# Designing a minibinder against ARD

ARD is a protein from the Onchocercidae, a family of parasitic nematodes, and the sequence used here may represent a single domain of it.

Target sequence: MRSWQMERYPYGDRRLPHHIYPPKIYTNDQLQTLTGVISYVDIDDRIAMKKRISRIKAERKMSTSDVLTLHENVNNFERKLEQFYEPVAKNVDSVFFIMDGSAYYDIEVDEDDWIRINVERGDLIIIPRGRNYRFTLTTQVFI

The site comprised two target strands, roughly Ser63 to Leu70 and Val95 to Met99, and the neighbouring helices. A 72-residue minibinder paired its first strand with both target strands and its second strand with one, while its helices covered the surrounding surface.

Starting design: EEESEEEIRRRRRRRVYILTLSNEDDEERERFESLFHVKRLTEEEEELLLGFLEDDDERGFFAFPRAIEESQ

Computed backbone of the complex, before any changes:
């Protein structure tokens, strides 16, 4: 998992990295301080991810587990993917665990000021309620 | 007929599997269904899925998508 400061006005394909120049990479602790996003990386954790997921479910009262699998041949894929790039701020915490593939979650820290999180297999993030975020894929998902 | 390792790697790069946790009152499911197939896990299916994570083994990685599909 890596996170970085985005360009204020990114140009081109939204699935490009869009980091500022020179790149400003955040540690997971910096990410949490700036955004409130809590993150766990499977290979960097002393606690098995299974036990962590169980603890999160209990502590946050999240009894429902869903697996999201990307449709390979969805009609109007680009338009539907674009809808997920519309920012949302939910009234509950959001928990995402990447079992395969990669994606971007962008977190708004101030007006037009976004931090981009690149999540990959083994990465778990918790986006706090009220935080404005958006989703897209990376270019590595469809080569 | 076995797939080559190259074909397996290409399939993996085309796949995105995200586990999301929520409470029962969350309306997010309908939003996700526009782009994703959404599979609600039973307790047994979740235990199976998380068992693959504990293995930390590429062979387990190959098995879990099929296990999820077959549980439907």

All structures were computed, and each outcome describes a prediction about binding rather than a measurement. Below, substituted residues belong to the binder and their contacts to the target.

## The paired strands and their flanks

The first variant was L19R + L50H. Leu19 had rested on the target's Phe97 and Met99, and Leu50 on Lys50. It scored level with the starting design. Both new residues kept these contacts, and Arg19 also touched Ile53 and hydrogen-bonded to Ser65. Arginine's long aliphatic stem probably stood in for leucine.

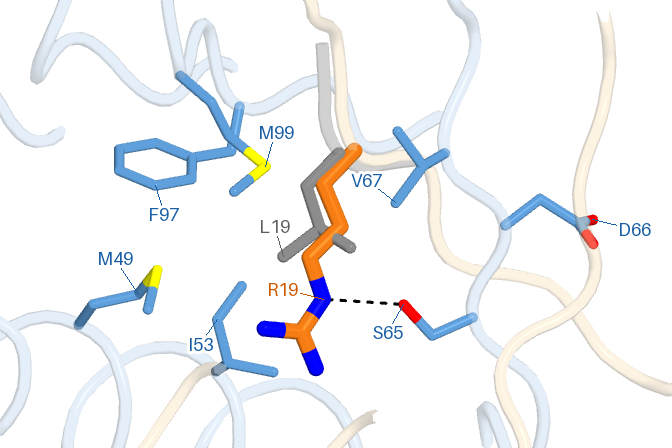
L19R near the target's Ser65, Phe97 and Met99, with the old side chain gray, the new one orange and target residues blue. In every panel, a dashed line is a polar contact in that particular model; some don't hold up in repeat predictions, and the text doesn't count them.

In L21Y + L35I, Leu21 had lain among the target's Lys57, Met62, Ser65 and Val95, and Leu35 against Leu70, Phe77, Leu81 and Phe84. The variant scored below the starting design. Tyr21 added Ile53, while Ile35 traded Leu70 for Lys80 and a backbone bond to His71. Altered shape may have compromised either fit.

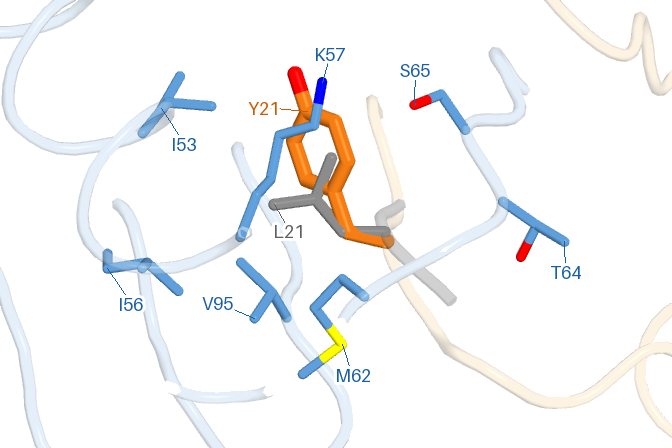
L21Y among the target's Ile53, Lys57, Met62 and Val95.

R12Y + F36L + F61Y changed an arginine that grazed Asp100, a ring set among Leu68, Thr69, Leu70, Phe84 and Phe135, and another ring against Asp100 and Arg121. This scored far below the starting design. Tyr12 made no stable contact and Tyr61 kept its partners, but Leu36 lost Thr69, Phe135 and a backbone bond to His71. An underfilled hydrophobic pocket was a plausible cause.

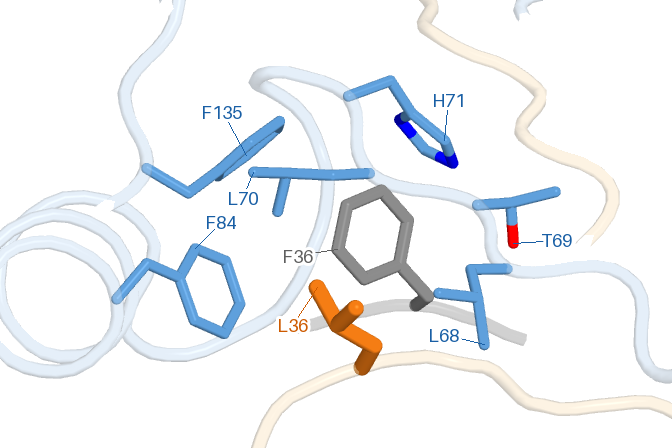
F36L beside the target's Leu68, Leu70, Phe84 and Phe135.

Next came R14G + H37N. Arg14 had only brushed the target's Phe142, whereas His37 touched His71 and bonded through its backbone to Thr69 and His71. The score was essentially unchanged. Gly14 remained peripheral and Asn37 preserved the histidine's contacts, suggesting that neither original side chain was essential.

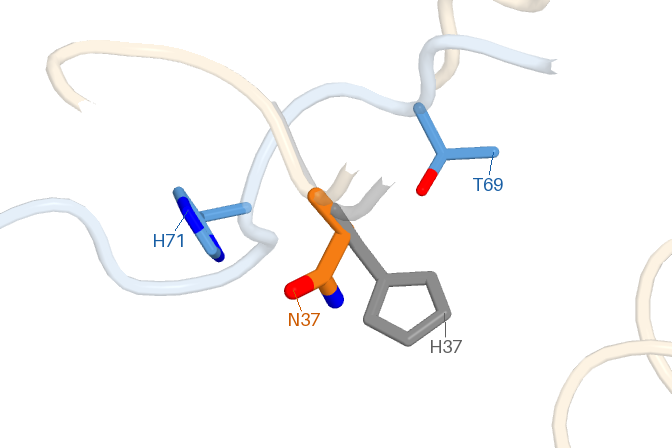
H37N beside the target's Thr69 and His71.

T20P + F32Y + L53V replaced a threonine that bonded to Asp66 and Val95 and touched Leu68 and Phe96, a phenylalanine against Leu68, Phe84 and Phe96, and a leucine on Phe97. It scored far below the starting design. Pro20 hardly reached the target, Tyr32 lost Phe96, and Val53 met Arg46 instead of Phe97. Proline lacks a backbone NH and probably disturbed strand pairing.

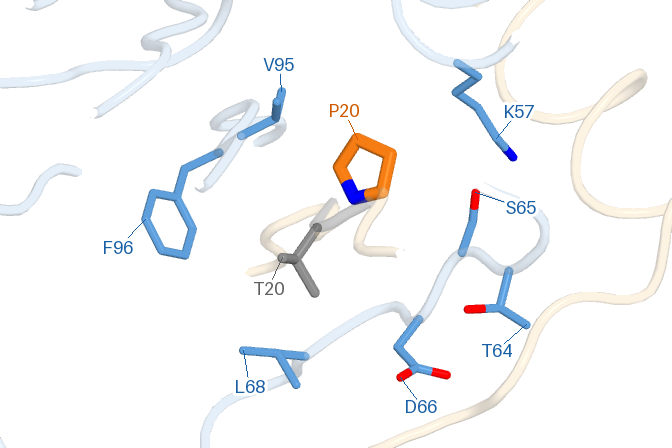
T20P near the target's Asp66, Leu68, Val95 and Phe96.

F36N + L49Y altered the ring that reached Phe135 and a leucine resting on Met99. The result fell far below the starting design. Asn36 held no lasting contact, and Tyr49 merely skimmed Val67 and Met99. As with F36L, the hydrophobic patch seemed to miss the large ring.

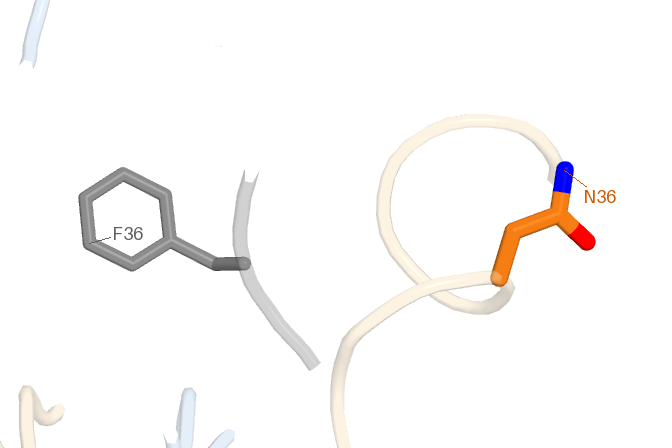
F36N, with the old binder laid onto the new pose and no target residue close enough to draw.

## The first strand and its adjoining loops

Y17L + I18K + L19I changed consecutive strand residues. Tyr17 had paired with Met99 and Asp100, Leu19 with Phe97, and Ile18 with Leu68, while also touching Phe96, Ile98 and Phe135. This variant also scored far below the starting design. The binder shifted, leaving all three replacements with glancing contacts. Lysine's charge likely suited that nonpolar surface poorly, although it was not tested alone.

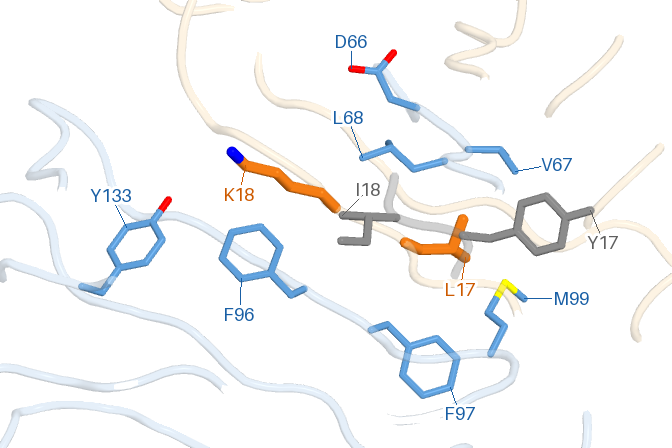
Y17L and I18K near the target's Leu68, Phe96 and Met99, with the old binder laid onto the new pose.

L19K + L53D put charges in place of two leucines that shared the target's Phe97. It scored below the starting design. Lys19 retained leucine's contacts, much as arginine had, but Asp53 found no stable partner. The short, charged aspartate was therefore the likelier liability.

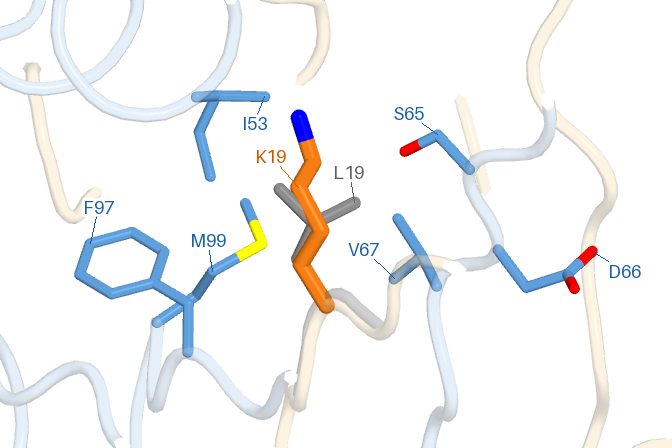
L19K beside the target's Phe97 and Met99.

T20P + F32Y revisited two residues that had touched Leu68 and Phe96, this time leaving Leu53 intact. The pair scored below the starting design. Pro20 touched only Asp66, without threonine's hydrogen bonds, and Tyr32 again lost Phe96. The milder decline suggested that L53V had contributed to the earlier one.

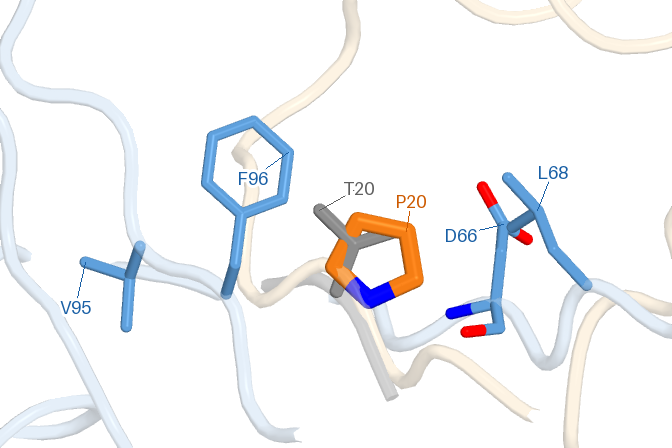
T20P near the target's Asp66 and Phe96.

In V16M + S22A, Val16 had touched Leu70 and Val141, and Ser22 had paired with the backbone of Ser63 and Thr64. The variant scored on a par with the starting design. Met16 left Val141 and reached Ile98, Gly101, Ser102, Ala103 and Leu137, while Ala22 added a bond to Thr64. These extra contacts brought no evident benefit.

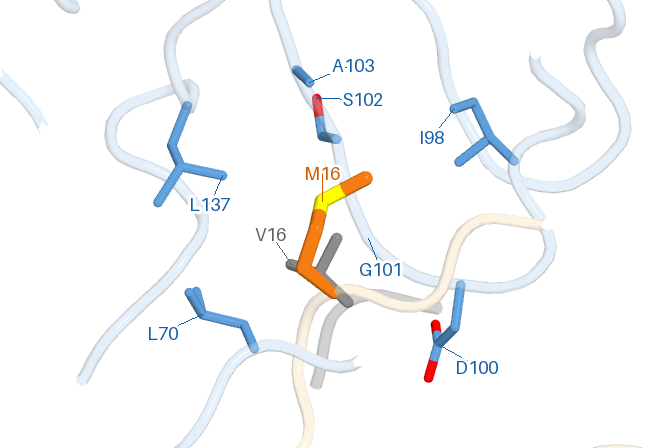
V16M among the target's Leu70, Ile98 and Leu137.

R14G + S22G removed the side chains of the arginine near Phe142 and the serine paired with Ser63 and Thr64. This scored above the starting design and was carried forward as the best design so far. Gly14 stayed peripheral, Gly22 added a bond to Thr64, and the binder's Asn23 now hydrogen-bonded to the target's Lys61 and Ser63. Since R14G had appeared in a neutral variant, glycine's flexibility at position 22 was the likelier explanation.

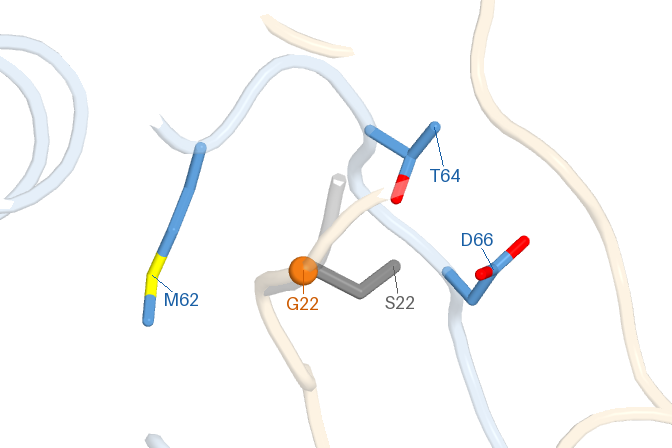
S22G near the target's Met62, Thr64 and Asp66.

G14K + I18V + S34D changed the peripheral glycine, the isoleucine that reached Phe135, and a serine that brushed Lys80 and Phe84. It scored below the best design so far. Lys14 and Asp34 made only marginal contacts, and Val18 kept its other partners but lost Phe135. The shorter side chain may have left a gap.

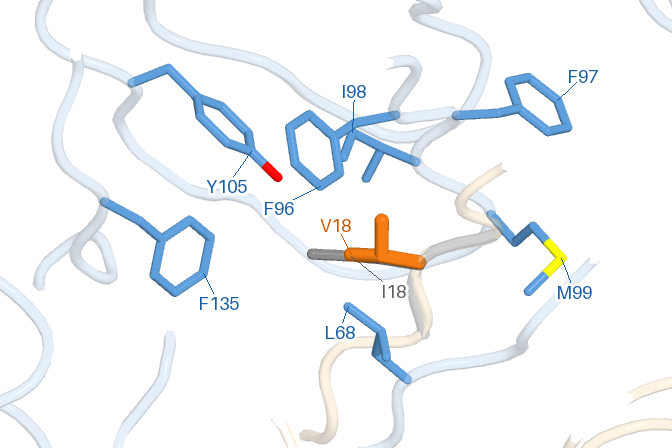
I18V among the target's Leu68, Phe96, Ile98 and Phe135.

## The helices and the second strand

T20P + L35V replaced the threonine bonded to Asp66 and Val95 and the leucine spanning Leu70, Phe77, Lys80, Leu81 and Phe84. Its score was below that of the best design so far. Pro20 still paired with Asp66 but lost Val95, and Val35 lost Leu70 and Leu81 while gaining a backbone bond to His71. Poorer pairing and shorter reach could both have mattered.

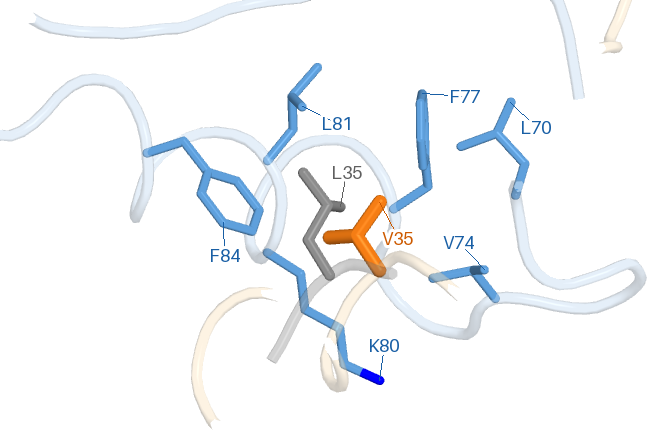
L35V near the target's Leu70, Phe77, Leu81 and Phe84.

In K39R + L49A, Lys39 had paired with the backbone of Val67, and Leu49 had rested on Met99. The score matched the best design so far. Arg39 preserved the pairing, which needs no particular side chain. Ala49 scarcely reached Met99, implying that this contact was dispensable.

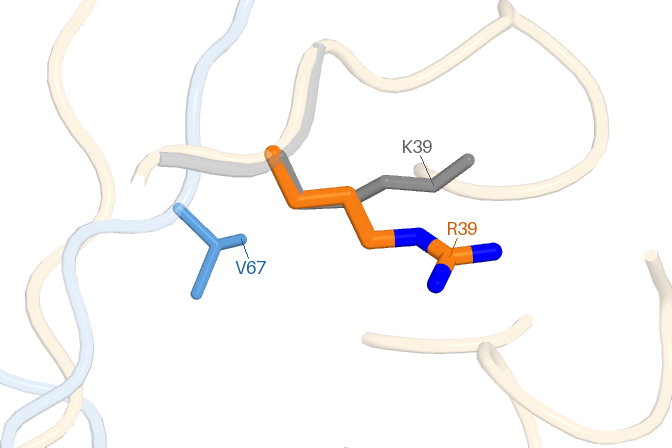
K39R beside the target's Val67.

L19R + E46P changed the leucine on Phe97 and Met99 and a glutamate that formed a salt bridge with Lys57 and a hydrogen bond with Ser65. The variant scored far below the best design so far. Arg19 made the same contacts as before, but Pro46 lost both polar links and touched Lys50 instead. The earlier tolerance of L19R pointed toward E46P, which may also have distorted its helix.

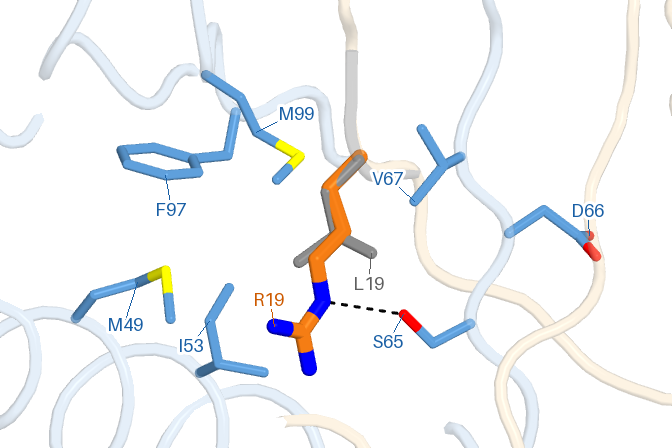
L19R among the target's Ile53, Ser65, Phe97 and Met99.

E47D + D56R + P65M involved a glutamate salt-bridged to Lys50 and two residues without stable target contacts. It scored above the best design so far and took its place. Asp47 kept the bridge, Arg56 remained unengaged, and Met65 lay against Val67. The binder's Leu50 and Glu54 also gained contact with the target's Met49. Added packing may have helped, but no substitution was isolated.

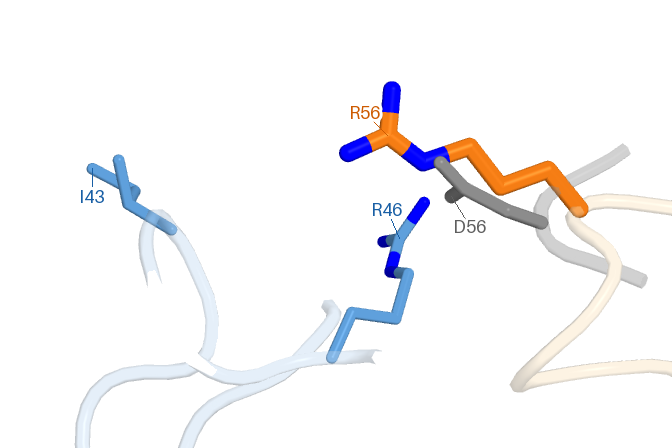
D56R with the target's Ile43 and Arg46.

F32Y + H37S + G51S altered the ring on Leu68, Phe84 and Phe96, the histidine against His71, and a glycine near Lys50. It scored about the same as the best design so far, which was retained. Tyr32 lost Phe96, Ser37 lost His71 but stayed paired with Thr69, and Ser51 hydrogen-bonded to Lys50. Tolerance of Tyr32 here further implicated T20P in the earlier declines.

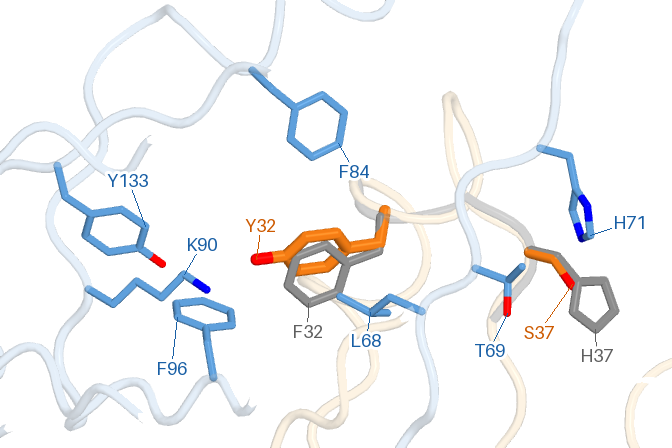
F32Y and H37S near the target's Leu68, Thr69, His71, Phe84 and Phe96.

## The interface as a whole

The best design carried R14G + S22G + E47D + D56R + P65M. It scored far above the starting design, and its interface was modelled with confidence.

Final design: EEESEEEIRRRRRGRVYILTLGNEDDEERERFESLFHVKRLTEEEEDLLLGFLEDRDERGFFAFMRAIEESQ

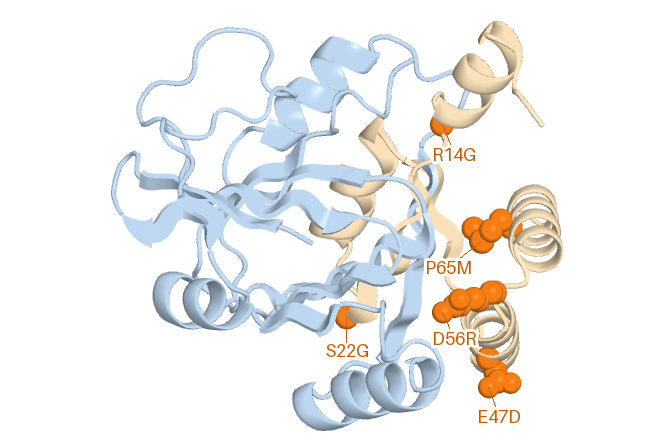
The final complex, with the target pale blue, the binder pale orange and side chains that differ from the start as orange spheres.

The predictions favored continuous backbone pairing along binder residues 16 to 22 and 37 to 41, with Thr20 bonded to the target and a flexible Gly22 preceding Asn23. They also favored full-sized hydrophobic side chains: Ile18 and Phe36 reaching the target's Phe135, Leu35 against its Leu70 and Leu81, and Leu53 on its Phe97. Acidic residues at binder positions 46 and 47 complemented the target's Lys57 and Lys50, and Met65 offered extra packing on its Val67.

Binder positions 16, 19, 32, 37, 39 and 49 accepted some variation. The changes to avoid, judging from these combined substitutions, were proline at 20 or 46, smaller or polar residues at 18, 36 and 53, and β-branched residues at 35.